User: The target is a Chloroflexota antitoxin of the type II MqsA family, possibly one domain of it: MTGKLGKGSRCPLCGGRLEWGTATIPFVLPDTVVLVKEVPAEVCQSCHEPYLTGQAVDHITDLLNRLRGLRAEVLIFSYAQFASTAQPIVAAESP

My starting nanobody, numbered sequentially along the chain, is: DVQLQASGGGSVQAGGSLRLSCVASQNISSFILMGWYRQVPGSQRERVALILNNRINYAGSVEGRFTISRDNAKNSIYLQMNNLKPEDSAVYYCRARDSGDYWGQGTQVTVSS

Predicted starting complex, target first:
Amino acid sequence: MTGKLGKGSRCPLCGGRLEWGTATIPFVLPDTVVLVKEVPAEVCQSCHEPYLTGQAVDHITDLLNRLRGLRAEVLIFSYAQFASTAQPIVAAESP
Amino acid sequence: DVQLQASGGGSVQAGGSLRLSCVASQNISSFILMGWYRQVPGSQRERVALILNNRINYAGSVEGRFTISRDNAKNSIYLQMNNLKPEDSAVYYCRARDSGDYWGQGTQVTVSS
Repeated sequence: MTGKLGKGSRCPLCGGRLEWGTATIPFVLPDTVVLVKEVPAEVCQSCHEPYLTGQAVDHITDLLNRLRGLRAEVLIFSYAQFASTAQPIVAAESP
Repeated sequence: DVQLQASGGGSVQAGGSLRLSCVASQNISSFILMGWYRQVPGSQRERVALILNNRINYAGSVEGRFTISRDNAKNSIYLQMNNLKPEDSAVYYCRARDSGDYWGQGTQVTVSS
């Protein structure tokens, strides 16, 4: 998937109808839990499984990279808090 | 540090197949993110296929043609690439991320018409 299924698509897990919406998704890291609210997604109306857009995946990936080294047990973000300020920073400069 | 070693690239005709492999120097089965990006000269790296939070996400241009998988016993992730097209030509990089962010050295894929 390109980060989403096409409009009117069926959920690949249960066959339910997918609708555009948002989801709250926990990301469990070794030292912390990062909870991201209001993530754009196609959401199955039967089993509630979210299917994230490619852009949302990219923004979340950037957020997680910026959180390296933080010492917090739980962090909570709304998606909009970081998606509009995300900068492409340095995947190309990784060792 | 985690070392990632990508392999399996090469030259193939359009319509052909390749299977990329990425072997990690340690267990990455619990990592939040693992998968494949690609880059053509003059462009930014782009997502091809990722497992993020145990969910698979494909770029639209490869949906239905590429399949990501992993073998946790071998600390490996794979990209099966079928029905290859010239626009799939790129250097393919594997990535794995948990506390750190680790990249492989890349493997060249060249698809000729």

Where does it sit?

Reply: It covers the target's strand around Phe27, the Glu49–Tyr51 strand, the helix from Gly54 to Asn65 and nearby loops. Its three CDRs take part, and framework Arg47 forms a salt bridge with target Asp58. All structures and binding effects here are computed, not measured, and may be mistaken.

User: Would ordering R97I give me a better binder?

Reply: Yes, a better one is predicted. In CDR3, Arg97 hydrogen-bonds to target Leu64's backbone but lies near the like-charged Arg68. Isoleucine only grazes target Thr61, while binder Asp101 gains packing on Asn65 and Arg68. Relieving repulsion may explain the gain. This candidate becomes the reference.

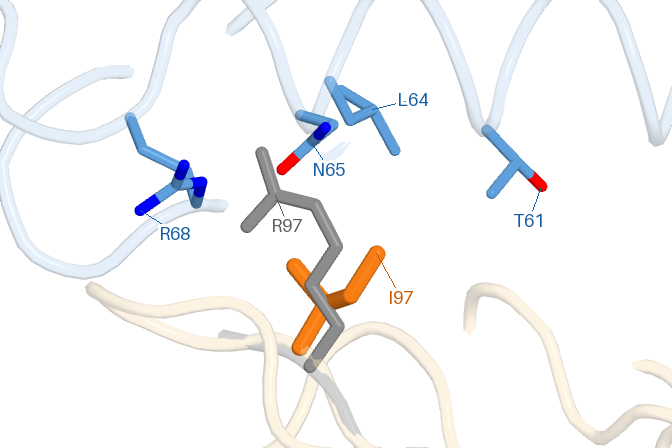
R97I near target Leu64 and Arg68, with the old side chain gray, the new orange and target residues blue. In every panel, a dashed line is a polar contact in that particular model; the text follows the consensus of the predictions, so the two can differ.

User: Does R55I favour binding or disfavour it?

Reply: The prediction disfavours it. Arg55 in CDR2 forms a salt bridge with target Glu49. Isoleucine rests against Ile25, Pro50 and Leu52 of the target, which apparently cannot replace the charge pair.

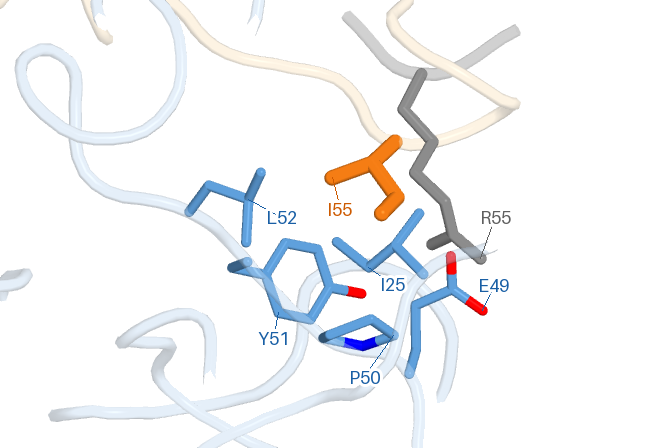
R55I beside target Ile25, Glu49 and Pro50.

User: Does the L50F variant enhance binding?

Reply: No, predicted binding falls sharply. Leu50 in CDR2 only brushes target Val57 and Thr61, and phenylalanine yields no reliable pose. The ring may be too bulky to fit against the helix.

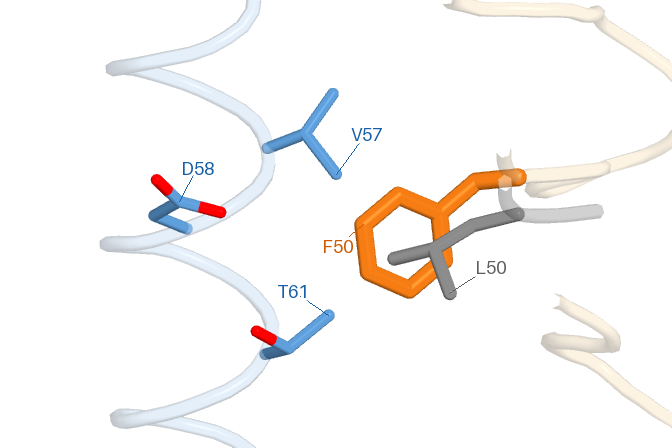
L50F facing target Val57 and Thr61.

User: Will G100L let the binder engage the target more strongly?

Reply: No, about as strongly in the model. Glycine and leucine at this CDR3 position both just skim target Arg68, so the added bulk finds little to grip.

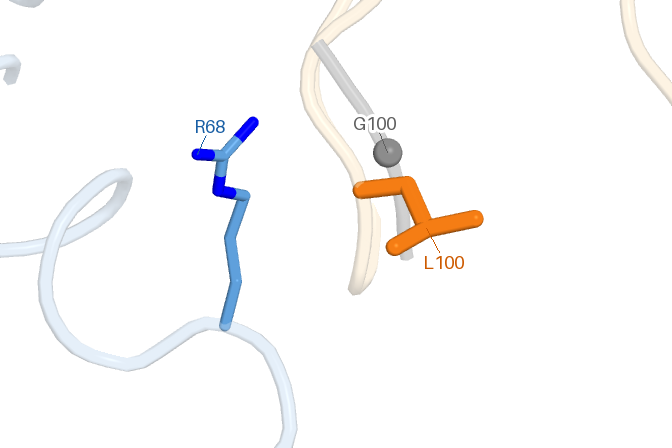
G100L near target Arg68.

User: Is N57Q enhancing, neutral or detrimental for affinity?

Reply: Detrimental, as computed. Asn57 in CDR2 lies against target Val57 and hydrogen-bonds to target Leu52's backbone. Glutamine keeps the packing but loses the bond, perhaps because it is too long.

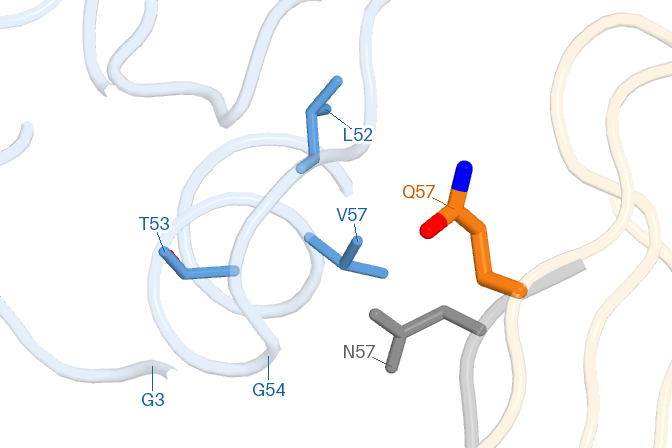
N57Q beside target Leu52 and Val57.

User: Would D101K give me a better binder?

Reply: No, a much worse one is expected. Asp101 in CDR3 sits against target Asn65 and Arg68, and with lysine no dependable pose emerges. A positive charge beside that arginine is the likely problem.

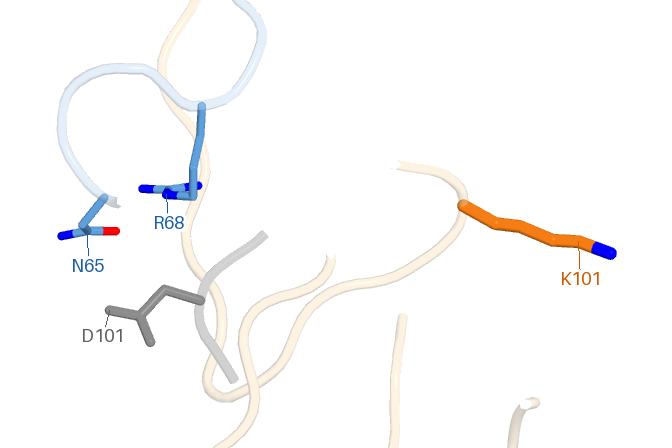
D101K overlaid on the reference pose, near target Asn65 and Arg68.

User: Does D98E favour binding or disfavour it?

Reply: Neither, the model suggests. Asp98 in CDR3 lightly touches target Pro30 and Arg68, and glutamate only Pro30. This marginal position seems to accept either acid.

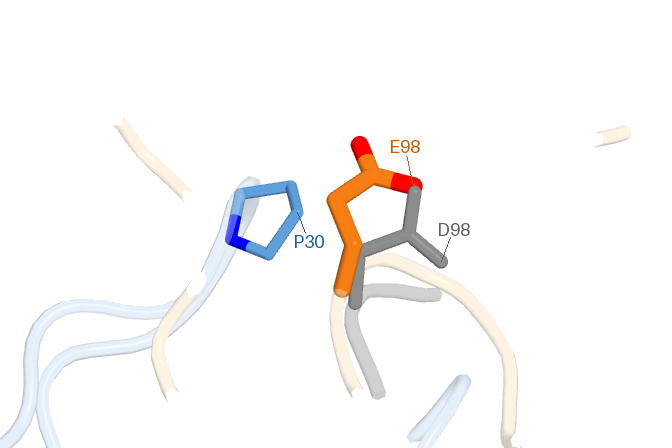
D98E near target Pro30.

User: Does G100N enhance binding?

Reply: Yes, predicted binding improves, and the mutation joins the reference. Like glycine, asparagine hardly reaches target Arg68. Binder Asp101 loses its Arg68 packing and gains a hydrogen bond to target Asn65, but that bond also appears with D98E, so the contacts don't explain the gain.

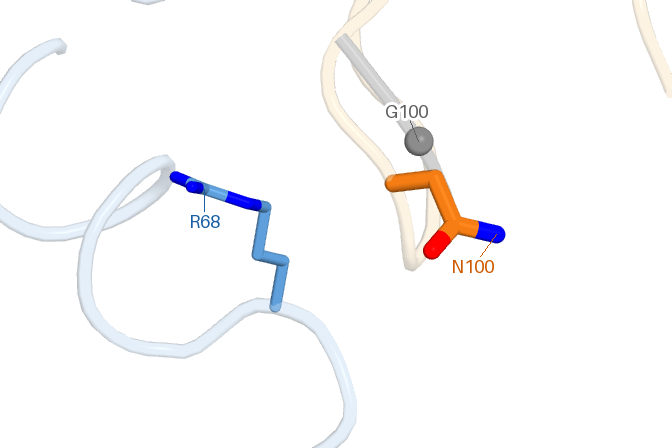
G100N near target Arg68.

User: Will R55K make the binder engage more strongly?

Reply: Yes, more strongly by prediction. Lysine gives up arginine's packing and backbone hydrogen bond at target Pro50, but keeps the Glu49 salt bridge and nestles against Glu49 and Tyr51. The slimmer cation seems to fit better, and the reference now carries it.

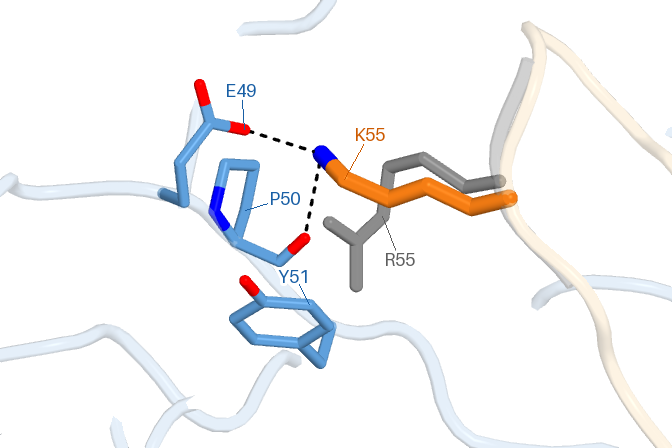
R55K beside target Glu49, Pro50 and Tyr51.

User: How would you classify K55Y?

Reply: Strongly detrimental to predicted affinity. Tyrosine trades the salt bridge with target Glu49 for packing on target Ile25, Pro50 and Leu52, much as isoleucine does. Binder Ser99 also loses a backbone hydrogen bond to target Gly69. Position 55 appears to need its positive charge.

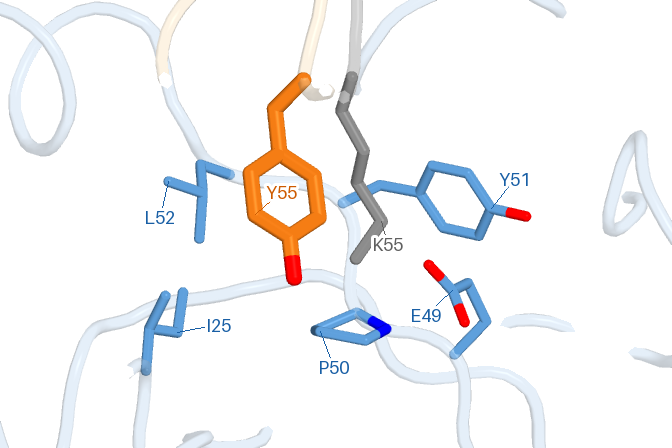
K55Y among target Ile25, Glu49, Pro50 and Leu52.

User: Would ordering I28V give me a better binder?

Reply: No, an equivalent one is predicted. Neither side chain at this CDR1 position makes lasting contact with the target, so trimming a carbon probably matters little.

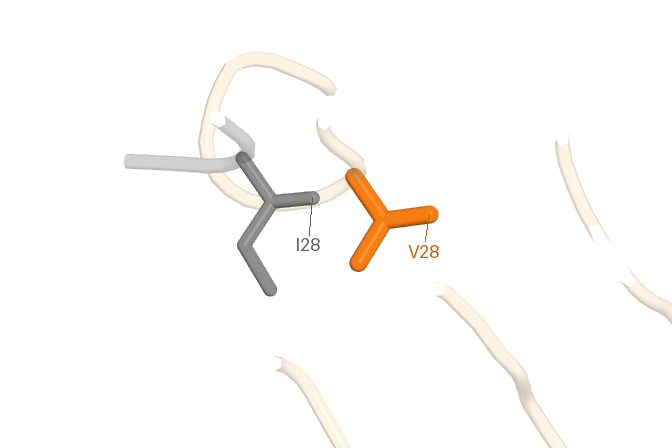
I28V, with no target residue close enough to draw.

User: Does N57L favour binding?

Reply: The model strongly disfavours it. Asparagine packs against target Val57, whereas leucine only grazes Val57 and Leu52 there, and the pose shifts. The reference's Asn57 no longer shows its backbone hydrogen bond, so shape may matter as much as polarity.

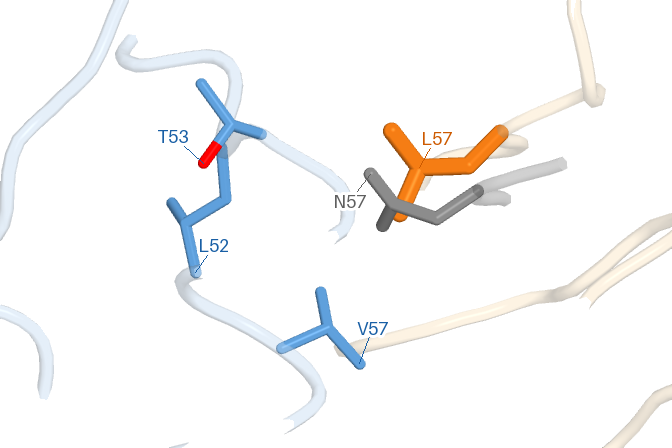
N57L beside target Leu52 and Val57.

User: Does the L52I variant enhance binding?

Reply: No, computed binding is essentially unaltered. Leucine and isoleucine at this CDR2 position both pack against target Phe27 and Val57, so either branching seems to suit this hydrophobic patch.

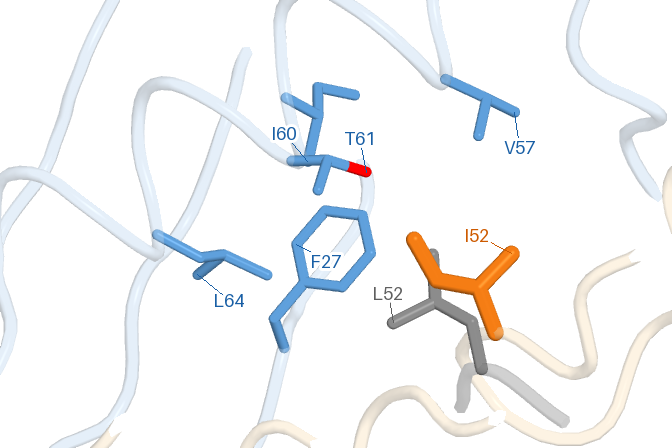
L52I against target Phe27 and Val57.

User: Will L33N let it engage more strongly?

Reply: No, less strongly, the model says. Leu33 in CDR1 leans on target Thr61, and asparagine hydrogen-bonds to it instead. CDR3 meanwhile loses contacts with target Leu64, Asn65 and Gly69. The new bond probably fails to repay those losses and the cost of shedding water.

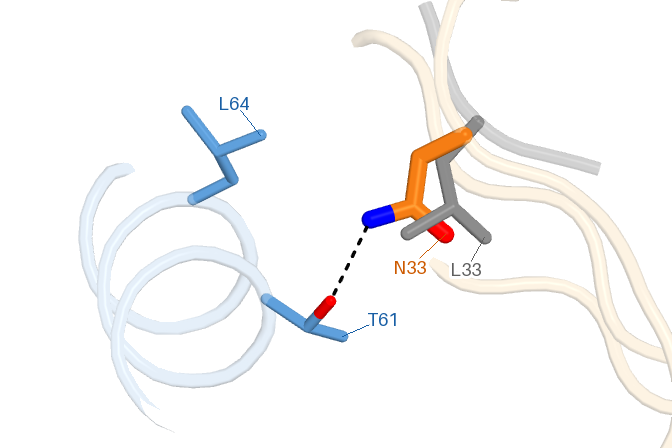
L33N beside target Thr61 and Leu64.

User: Is I32Q enhancing, neutral or detrimental?

Reply: Severely detrimental, as predicted. Ile32 in CDR1 packs against target Phe27 and Leu29. Glutamine keeps Leu29 and adds packing and a backbone hydrogen bond at Val28, but leaves Phe27. Nonpolar cover of that ring seems worth more.

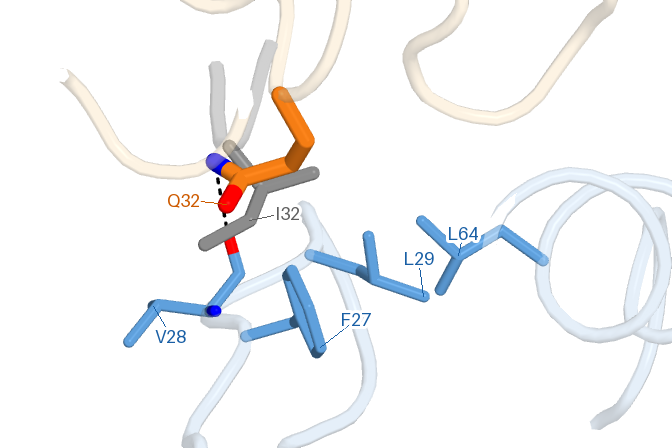
I32Q near target Phe27, Val28 and Leu29.

User: Would D101E give me a better binder?

Reply: No, a worse one is expected. Aspartate packs against target Asn65 and hydrogen-bonds to it, while glutamate lies against Arg68 instead. Together with the lysine result, this suggests that both charge and length matter.

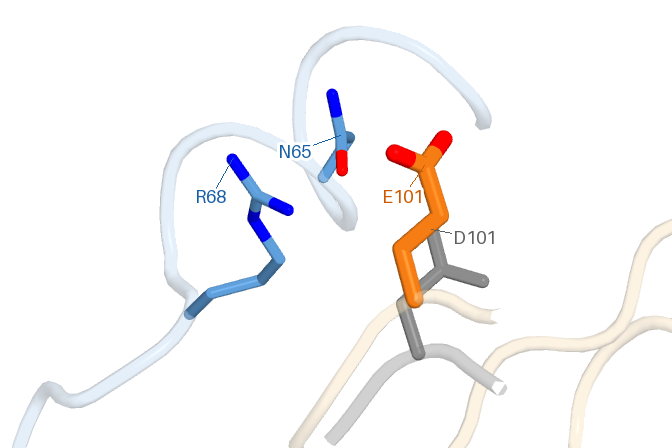
D101E near target Asn65 and Arg68.

User: Does L52Q favour binding or disfavour it?

Reply: The prediction disfavours it. Leucine's packing on target Phe27 and Val57 disappears, and the binder takes a different pose, with glutamine against target Tyr51 and hydrogen-bonded to target Leu52's backbone. The hydrophobic patch apparently accommodates an amide poorly.

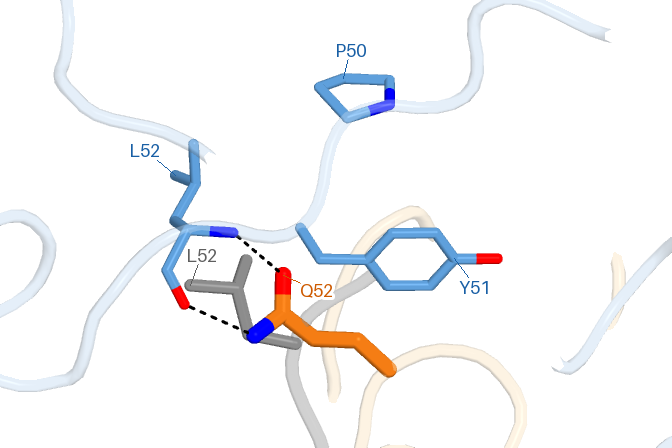
L52Q near target Tyr51 and Leu52, with the old binder overlaid on the new pose.

User: Does N57P enhance binding?

Reply: No, it greatly reduces modelled binding. Proline loses asparagine's contact with target Val57 and only brushes Pro50 and Tyr51. The pose shifts, and binder Leu52 also leaves Val57. Proline's rigid ring may distort this stretch of CDR2.

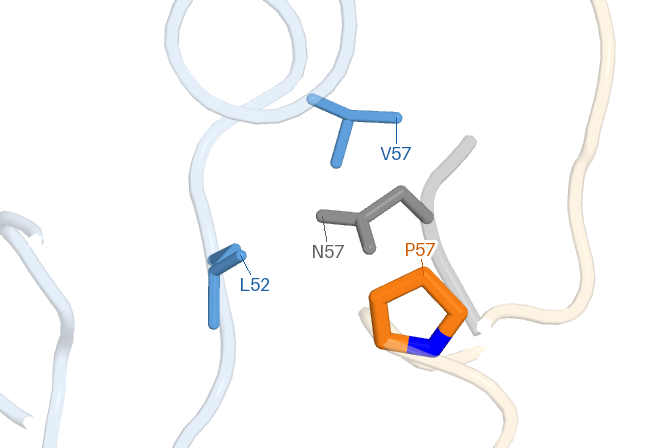
N57P near target Leu52 and Val57, with the old binder overlaid on the new pose.

User: Will I97T let the binder engage more strongly?

Reply: No, less strongly in the prediction. In the current reference, Ile97 packs against target Leu64. Threonine makes no steady contact, and CDR3 also loses its hydrogen bonds to target Asn65 and Gly69. Avoiding positive charge seems insufficient without some hydrophobic bulk.

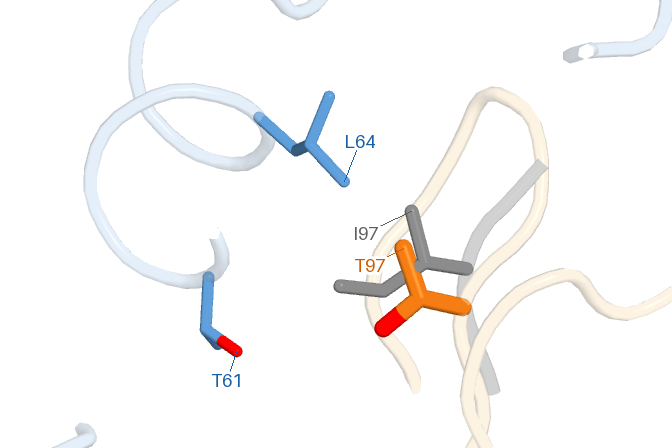
I97T near target Thr61 and Leu64.

User: Which design comes out best?

Reply: R55K+R97I+G100N, which has a confidently modelled interface and is predicted to bind far better than the start. Its sequence is: DVQLQASGGGSVQAGGSLRLSCVASQNISSFILMGWYRQVPGSQRERVALILNNKINYAGSVEGRFTISRDNAKNSIYLQMNNLKPEDSAVYYCRAIDSNDYWGQGTQVTVSS

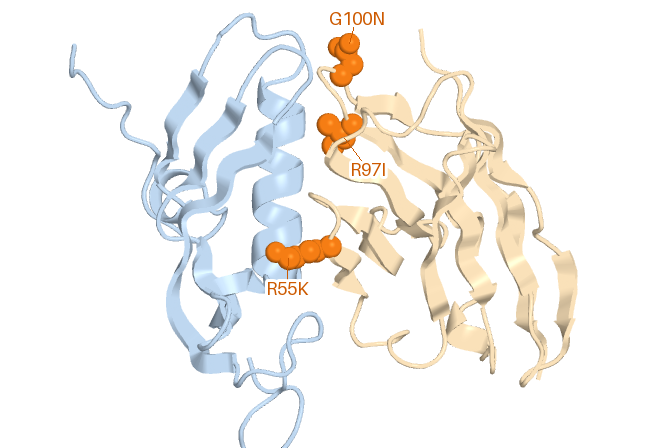
The final complex, target pale blue and binder pale orange, with the side chains that differ from the start as orange spheres.

User: What does this target want from a binder?

Reply: The predictions favour aliphatic side chains at the centre: binder Ile32 and leucine or isoleucine at 52 on target Phe27, Leu33 on target Thr61, and Ile97 on target Leu64. Polar replacements at these positions fare worse, even when they add a hydrogen bond.

Around that centre, they favour lysine at binder position 55 for target Glu49, asparagine at 57 against target Val57, and a short aspartate at 101 for target Asn65. Asparagine at 100 helps for unclear reasons, while 28 and 98 tolerate the conservative mutations tried. Binder Arg47 and Asn53 contact target Asp58 and Pro26, but no candidate tests them.

The predictions argue against positive charge at binder positions 97 and 101 near target Arg68, phenylalanine at 50, uncharged residues at 55, and longer, nonpolar or rigid replacements at 57.